# Fitting an antibody to the basic face of ribosomal protein uL13

The target, large ribosomal subunit protein uL13 from the Patescibacteria group, posed a problem of mixed chemistry. Its surface set long, flexible arginines and lysines beside exposed helical leucines, so an antibody Fv had to accommodate positive charge and nonpolar surface together. All structures and binding changes here were computed, with none measured in the lab.

Target sequence: MIKRKKITIDASGQVVGRLASKVAMILMGKNRPDYRPHIDTGDKVEILNIKDIRFTGKKMETKEYRHHSMHPGGLKIKVAKDIMKINPEEILLHAVARMIPKNNTRPRRLLRISFKK

Starting design: VH: QVQLVQSGAEVKETGESLNISCKVSGNSSSPIVISWVRQMPGNGLEWMGRILIFKSETNYRPSFQGHVTISADKSTSTAYLQWRSLKASDTAMYYCAREENEDDEETGETYIALIWGQGTMVTVSS VL: EIVMTQSPLTLPVTPGAPASISCRSSQSLDEITVDIDLDWYLQKPGQSPQLLIYLISNRDSGVPDRFSGSGSGTDFTLKISRVEAEDVGVYYCMQSLYDIDFGQGTRLEIK

Modelled complex:
């Protein structure tokens, strides 16, 4: 059986959606010749230069990320530009998560993403 | 280094609510995934479930689903284990553990290592 | 859920003697993943668990070479070639593919 590999990807100049699709395919093992739907063959992914990831059009300034806090007035909205300043990793993690099936495998597949400092 | 610091020991009565915490600190290059593990007095380790903090996404062992709530506060990197109404059978040591995806430096093989908090003893009297 | 079954559950050992602990999984681990993450943890009295063996047979940093792990499929073994007093505690096998499943634990005691 082919061993799990670490695949390093430079995020510089890559558009969020395209990079996320590539990462999701790798995490699911679909890039591998020994892919089988019933065996976890997904590789690890190391991301370089996440701060240099790109959005299409004006999404850097307009795309919103919403979450609810448990406090009164609890909807929180953050624009991608502001998230990129503090935690650019979150941008890619959210995009990849949308592309992976919502089941108990998702946390373990996402855990195989790392970011080089 | 990654460190997990849990809230202090609790002595409670049956029917009270409780929220214990696990704060994650230190640098890591991967998403934060926190598991909760129960150890009843004199018994072994029981995995209760986990939370992926950035999405507040939980997985529960079926036997624990509905009996406790696992939650997180992303802004403080803190996971929580919560009871709405404690029972005497909830008396146990509770550990949080961060799931780290590690590599064997010689072989390149990957594995999950657990980094454990110090534990929170919960005692529930009737 | 994969049920992990350890034997024995209590293991009294004379100091210096060997010890062996068995762990059996309810399904073959090599049929569901490429890297079999079957690990052994030691919980010393009053402490959090600590990693001993990862990926069936690899010792974690600082673990003495008297500890060894082996196995495949459904059957896994932890061996201690010469038990020392500091080895007292409860040993757990663990699998961590998706959910985390612990064995019941084996309490190692000095006779």
């Amino acid at each position: 059986m082919i061993k799990r590999k670490k695949i390093t990807i430079d995020a510089s100049g890559q558009v969020v959606g395209r990079l996320a699709s590539k990462v999701a395919m790798i995490l699911m093992g679909k890039n591998r010749p020994d892919y089988r739907p019933h065996i976890d063959t997904g590789d690890k992914v190391e991301i370089l230069n996440i701060k240099d990831i790109r959005f299409t059009g004006k999404k850097m300034e307009t795309k919103e990320y919403r979450h609810h806090s448990m406090h009164p007035g609890g909807l929180k909205i953050k624009v991608a530009k502001d998230i990129m300043k503090i935690n650019p990793e979150e941008i890619l993690l959210h995009a990849v998560a949308r592309m992976i099936p919502k089941n108990n495998t998702r946390p373990r597949r996402l855990l195989r993403i790392s970011f080089k400092k | 280094q990654v460190q997990l610091v849990q809230s202090g020991a609790e002595v409670k009565e049956t029917g009270e609510s409780l929220n214990i915490s696990c704060k994650v600190s230190g640098n890591s290059s991967s998403p934060i995934v926190i598991s909760w593990v129960r150890q009843m007095p004199g018994n072994g380790l029981e995995w209760m479930g986990r939370i992926l903090i950035f999405k507040s996404e939980t997985n529960y062992r079926p036997s624990f689903q509905g009996h406790v709530t696992i939650s997180a506060d992303k802004s403080t990197s803190t996971a929580y284990l919560q009871w709405r109404s404690l029972k005497a059978s909830d008396t146990a040591m509770y550990y949080c553990a961060r799931e780290e995806n590690e590599d064997d430096e010689e072989t390149g093989e990957t594995y999950i290592a657990l980094i454990w908090g110090q534990g929170t003893m919960v005692t529930v009297s009737s | 859920e994969i049920v992990m079954t350890q034997s024995p559950l209590t293991l009294p050992v004379t100091p210096g003697a060997p010890a062996s602990i068995s762990c059996r999984s309810s399904q073959s681990l090599d049929e569901i993943t490429v890297d079999i993450d079957l690990d052994w943890y030691l919980q010393k009295p009053g402490q959090s668990p600590q990693l001993l063996i990862y990926l069936i047979s690899n010792r974690d940093s600082g673990v003495p070479d008297r500890f060894s792990g082996s196995g495949s499929g459904t059957d896994f073994t932890l061996k201690i070639s010469r038990v020392e007093a500091e080895d007292v505690g409860v040993y757990y096998c663990m699998q961590s593919l998706y959910d985390i499943d612990f064995g019941q634990g084996t309490r190692l005691e000095i006779k």

Numbering runs sequentially along each chain, rather than by an antibody convention. Binder residues are labelled heavy-chain or light-chain, and the partners they touch belong to the target. Each mutant was built on and compared with the working design, the best so far.

## Around target R108

The first mutant combined heavy-chain N27D+S28N+E102I with light-chain S96E. Only light-chain S96 had a steady contact, a backbone hydrogen bond with R108. Predicted affinity was far lower, and no reliable pose emerged. A glutamate near an arginine looks attractive, but it may not have fitted where the small serine sat.

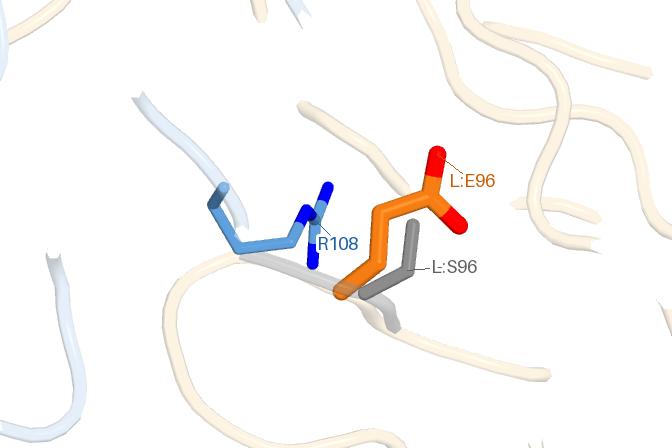
Light-chain S96E near target R108, laid onto the earlier pose, with the old side chain gray, the new one orange and target residues blue. Throughout, dashed lines are the polar contacts of just the one model drawn; the text goes by what most predictions agree on, which may be fewer bonds.

In heavy-chain S28G+L52G+E99S, S28 had been free of the target, L52 had grazed P107 and L110, and E99 had formed a salt bridge with R108. The calculation strongly disfavored this mutant and could not place it confidently. Losing the charge pair may have mattered, as may the flexibility of the new glycines.

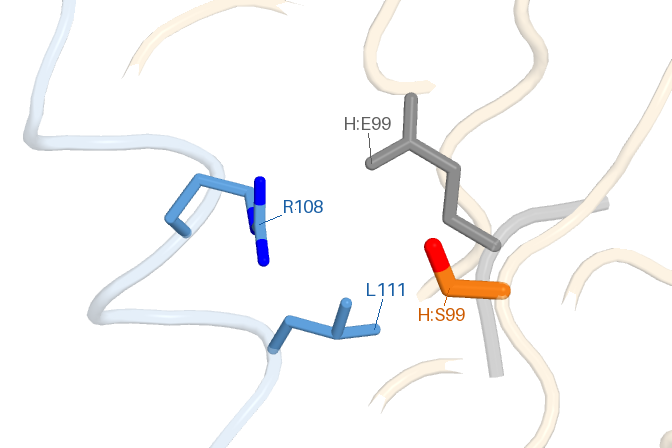
Heavy-chain E99S, laid onto the earlier pose, with target R108 and L111.

## CDR-H3 and CDR-L3

Heavy-chain E109Q neutralized a glutamate that had lain against K3 in a salt bridge. Predicted affinity was far higher, and this became the working design. The glutamine held no steady contact, but heavy-chain G108 gained a backbone hydrogen bond with K44, heavy-chain E57 packed against R106, and light-chain V34 reached I2. Exposed salt bridges often contribute little, and releasing this one perhaps let the loops settle better.

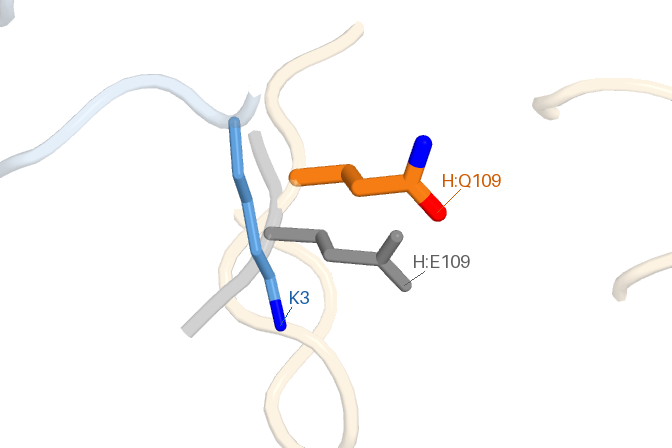
Heavy-chain E109Q and target K3.

Light-chain Y98N replaced a ring that had rested on N104 and T105. The result was expected to be a weaker binder. Asparagine retained only N104, while heavy-chain E57 lost its packing on R106 and light-chain V34 its packing on R4. Those indirect losses may have counted for more than the ring itself.

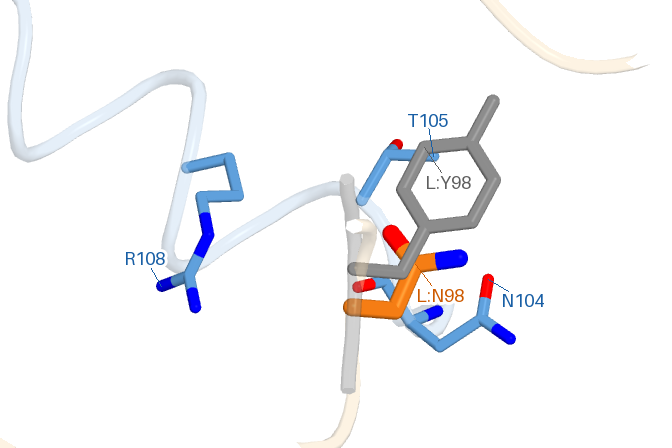
Light-chain Y98N with target N104, T105 and R108.

Heavy-chain E100L+N101F came with light-chain T33D+Y98N. Heavy-chain E100 had no steady partner and N101 lay on L111; light-chain T33 hydrogen-bonded to R4, and Y98 covered N104 and T105. Predicted affinity fell sharply. The phenylalanine reached K44, L111 and R112, and the aspartate paired with R4 and R108, but it also approached the like-charged D40. That repulsion, along with lost CDR-H2 packing on A97, R106 and P107, plausibly outweighed the gains.

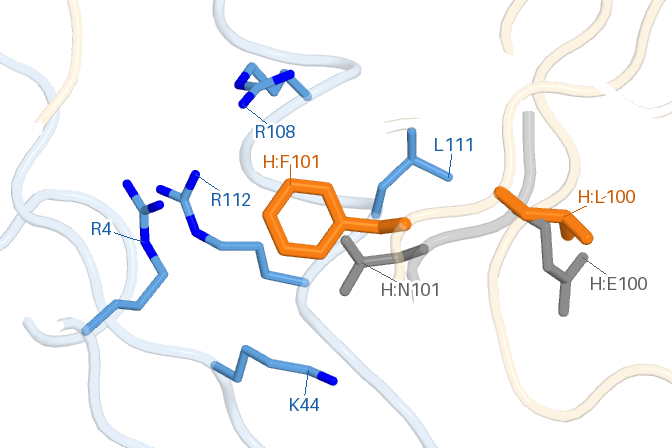
Heavy-chain N101F and E100L with target R4, K44, R108, L111 and R112.

## CDR-H2 on the helices, CDR-L1 at the amino terminus

Heavy-chain F54S+T110S+I112L altered the phenylalanine spanning L93, H94, A97 and L110, the threonine against K44 and the isoleucine against R108. It was heavily disfavored by the calculation, with no dependable pose. Exchanging a broad ring for a small polar group on a largely nonpolar patch was the likeliest cause, though it was not isolated.

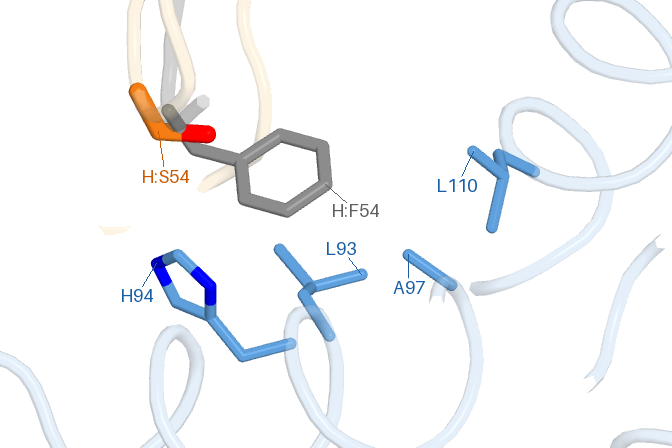
Heavy-chain F54S, laid onto the earlier pose, with target L93, H94, A97 and L110.

Next came heavy-chain K55N with light-chain I32F+Y98G. The lysine had packed against H94 and A97, close to the positive R106; the isoleucine had brushed I39 and D40, and the tyrosine had rested on N104 and T105. Predicted affinity was higher, and all three changes were carried forward. Heavy-chain N55 touched the helices only lightly, light-chain F32 made a backbone-to-backbone hydrogen bond with D40, and light-chain G98 just reached N104. Relief of charge repulsion may have helped, and the tyrosine was evidently dispensable in this combination.

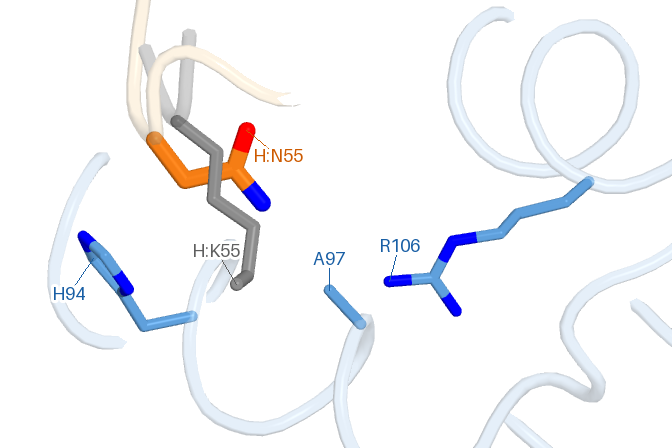
Heavy-chain K55N with target H94, A97 and R106.

Heavy-chain N101S+G108Q+T110A was joined by light-chain V34R. The old residues had lain on L111, near R4, on K44, and on I2 and R4, respectively. The calculation disfavored this mutant. The arginine bonded to the backbone of I2 and K3 and paired with D43, but sat close to the positive R4 and R32. Heavy-chain A110 no longer packed on K44, nor heavy-chain I112 on R108, so repulsion and poorer packing could both have contributed.

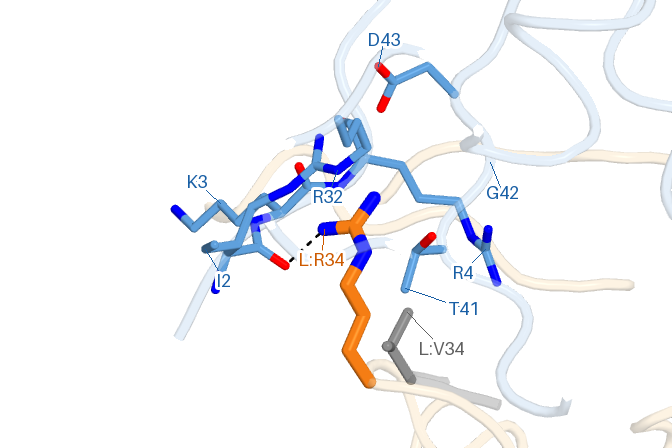
Light-chain V34R with target I2, K3, R4, R32 and D43.

Heavy-chain E57R, alongside light-chain F32T+V34L, reversed a charge that had formed a salt bridge with R106. Light-chain F32 had bonded to the D40 backbone, and V34 had touched I2 and R4. A much weaker binder was predicted. The threonine kept the backbone bond and the leucine packed on I2 and T41, but the new arginine faced R106. Turning attraction into repulsion was the most plausible explanation.

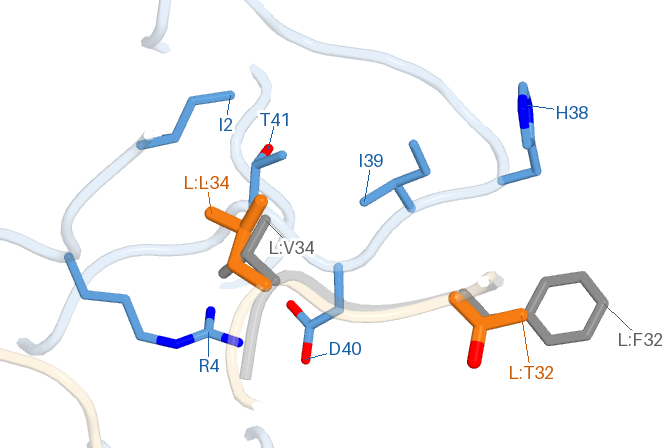
Light-chain V34L and F32T with target I2, R4, D40 and T41.

Heavy-chain V33T+F54I came with light-chain G98R. The valine had sat on L111, the phenylalanine on L93, H94 and A97, and the glycine at the edge of N104. Predicted affinity was far lower, and the pose was uncertain. Each change was suspect: a hydroxyl beside a leucine, a branched chain replacing a flat ring, and another positive charge near a basic surface.

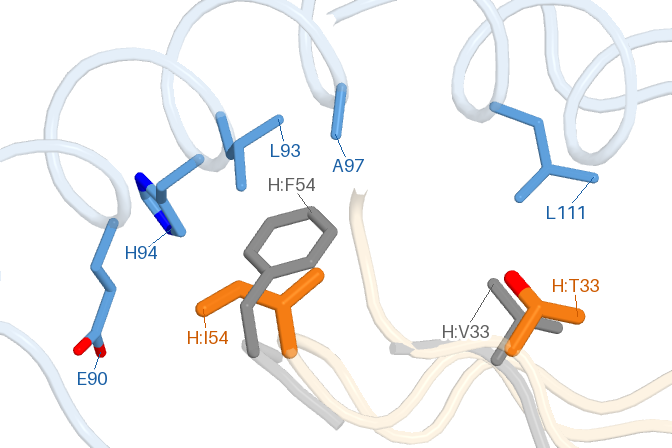
Heavy-chain F54I and V33T, laid onto the earlier pose, with target L93, H94, A97 and L111.

## The carboxy-terminal strand and adjoining helices

Heavy-chain S29G+S30Q+L52F was combined with light-chain I36T. Heavy-chain S29 had paired backbones with F115, S30 had skimmed L111 and I113, and L52 had barely reached P107 and L110; the light-chain isoleucine had no steady partner. The mutant was expected to be a stronger binder and became the working design. Glycine preserved the backbone bond, heavy-chain F52 packed against P107 and L110, and light-chain F32 gained H38. Better filling of the nonpolar patch was a reasonable explanation, though no change was tested alone.

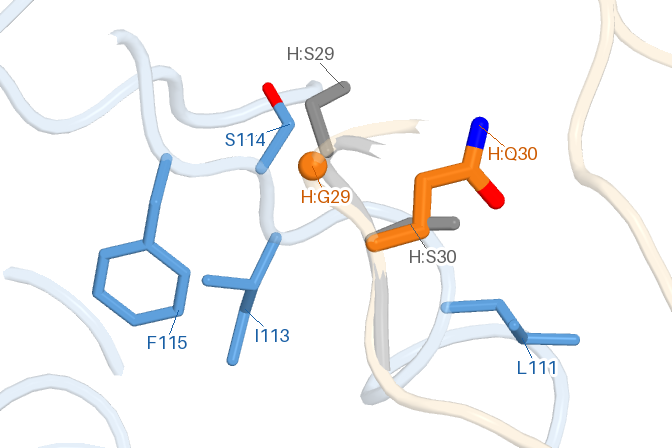
Heavy-chain S29G and S30Q with target L111, I113, S114 and F115.

In heavy-chain F54G+I112L with light-chain E31F+F32P, the old heavy-chain residues had covered L93, H94 and A97, and R108, respectively. Light-chain E31 had grazed I39, while F32 held H38 and the D40 backbone. Predicted affinity dropped steeply. Light-chain F31 packed on I39 and the proline kept the backbone bond, but the glycine only skimmed E90 and the leucine sat loosely by R108. Uncovering the helix probably cost more than the new packing returned.

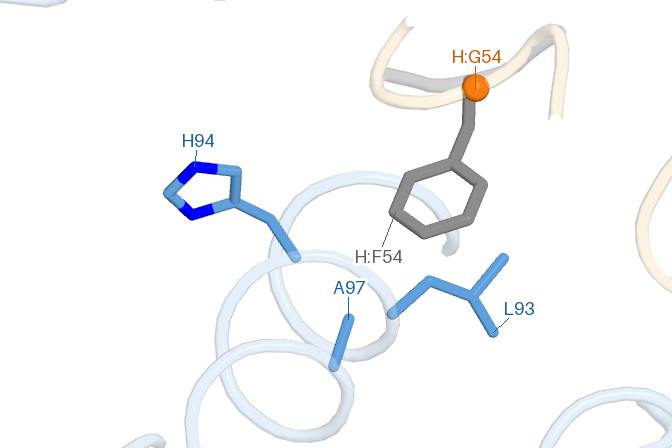
Heavy-chain F54G with target L93, H94 and A97.

## Around target R4 and R108

Heavy-chain N101D+T110V came with light-chain E31L. The asparagine had lain on L111, the threonine had packed on R4 and K44 with a backbone hydrogen bond to R108, and the glutamate had brushed I39. Predicted affinity was lower. The aspartate gained a salt bridge with K44, but the valine lacked the R108 bond and CDR-L1 lost packing on R4, H38 and T41. The added charge pair apparently could not compensate.

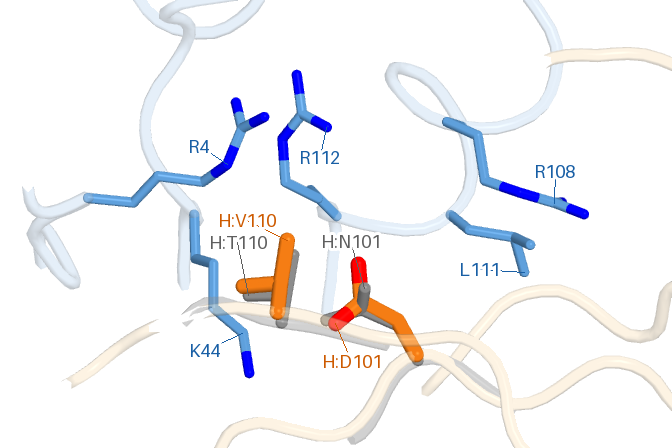
Heavy-chain T110V and N101D with target R4, K44, R108, L111 and R112.

Light-chain L97I changed a residue in slight contact with N104 and R108. Predicted affinity was essentially unchanged, and the leucine stayed. Isoleucine still only grazed R108, consistent with a peripheral position that tolerated either shape.

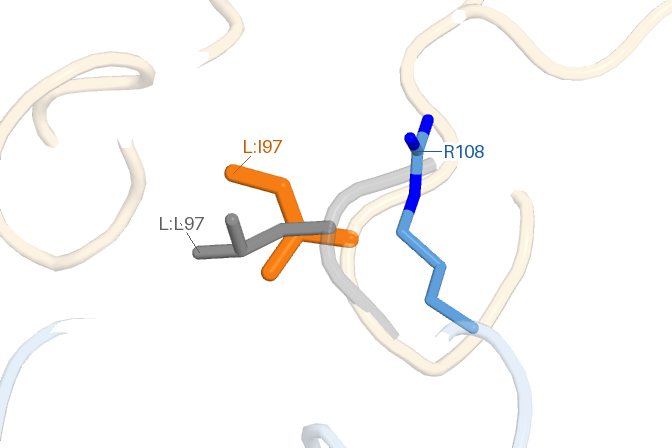
Light-chain L97I and target R108.

Heavy-chain F54A with light-chain V34F+G98S changed the ring on L93, H94 and A97, the valine against I2, R4 and T41, and the glycine near N104. The calculation strongly disfavored it and found no convincing pose. Loss of the heavy-chain ring was again a likely cause, though the new light-chain ring may also have crowded its site.

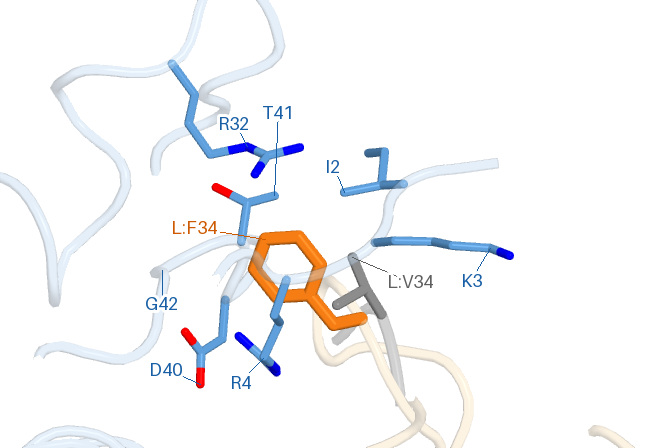
Light-chain V34F, laid onto the earlier pose, with target I2, K3, R4 and T41.

Heavy-chain P31E+T107I+T110E was paired with light-chain T33N. Heavy-chain P31 had rested on L93, T107 near K3, and T110 among R4, K44 and R108; light-chain T33 had hydrogen-bonded to R4. This was expected to be a far weaker binder, with no trustworthy pose. Putting a charge against a leucine may have hurt, as may lengthening the closely packed threonine at 110.

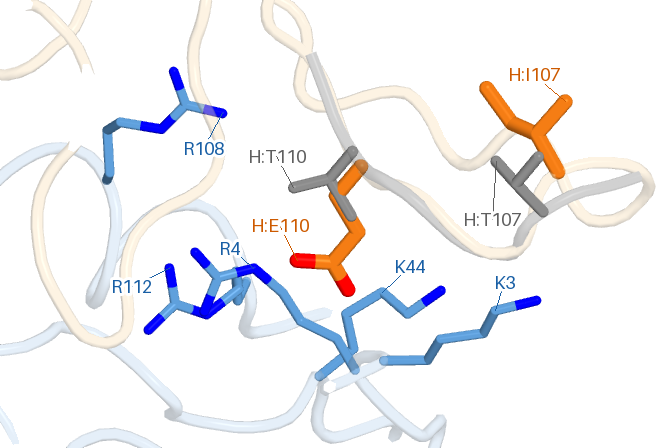
Heavy-chain T110E and T107I, laid onto the earlier pose, with target K3, R4, K44, R108 and R112.

## What the site wanted

The best design carried heavy-chain S29G+S30Q+L52F+K55N+E109Q and light-chain I32F+I36T+Y98G. It had a confidently modelled interface and far higher predicted affinity than the start.

Final design: VH: QVQLVQSGAEVKETGESLNISCKVSGNSGQPIVISWVRQMPGNGLEWMGRIFIFNSETNYRPSFQGHVTISADKSTSTAYLQWRSLKASDTAMYYCAREENEDDEETGQTYIALIWGQGTMVTVSS VL: EIVMTQSPLTLPVTPGAPASISCRSSQSLDEFTVDTDLDWYLQKPGQSPQLLIYLISNRDSGVPDRFSGSGSGTDFTLKISRVEAEDVGVYYCMQSLGDIDFGQGTRLEIK

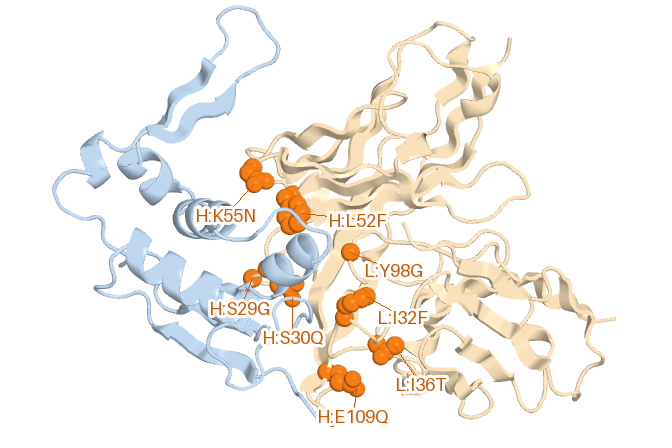
The whole final complex, with the target pale blue, the binder pale orange and side chains that differ from the start as orange spheres.

The predictions favored nonpolar cover on the helices: heavy-chain F54 over L93, H94 and A97, F52 over P107 and L110, P31 on L93, and V33 on L111. Every mutant replacing heavy-chain F54 fared far worse, although always alongside other changes. Backbone hydrogen bonds from heavy-chain G29 to F115 and light-chain F32 to D40 persisted with different side chains.

The favored design also placed charges selectively, with heavy-chain E57 at R106, D103 at K44 and K74 at E90, and light-chain D35 at R4 and D37 at R108. Small hydroxyl-bearing residues at heavy-chain 110 and light-chain 33 and 96 supplied further hydrogen bonds. The calculations argued against positive charge near R106 or R4, and against adding acids merely because the target was basic. The only change shown to help on its own, heavy-chain E109Q, removed a salt bridge.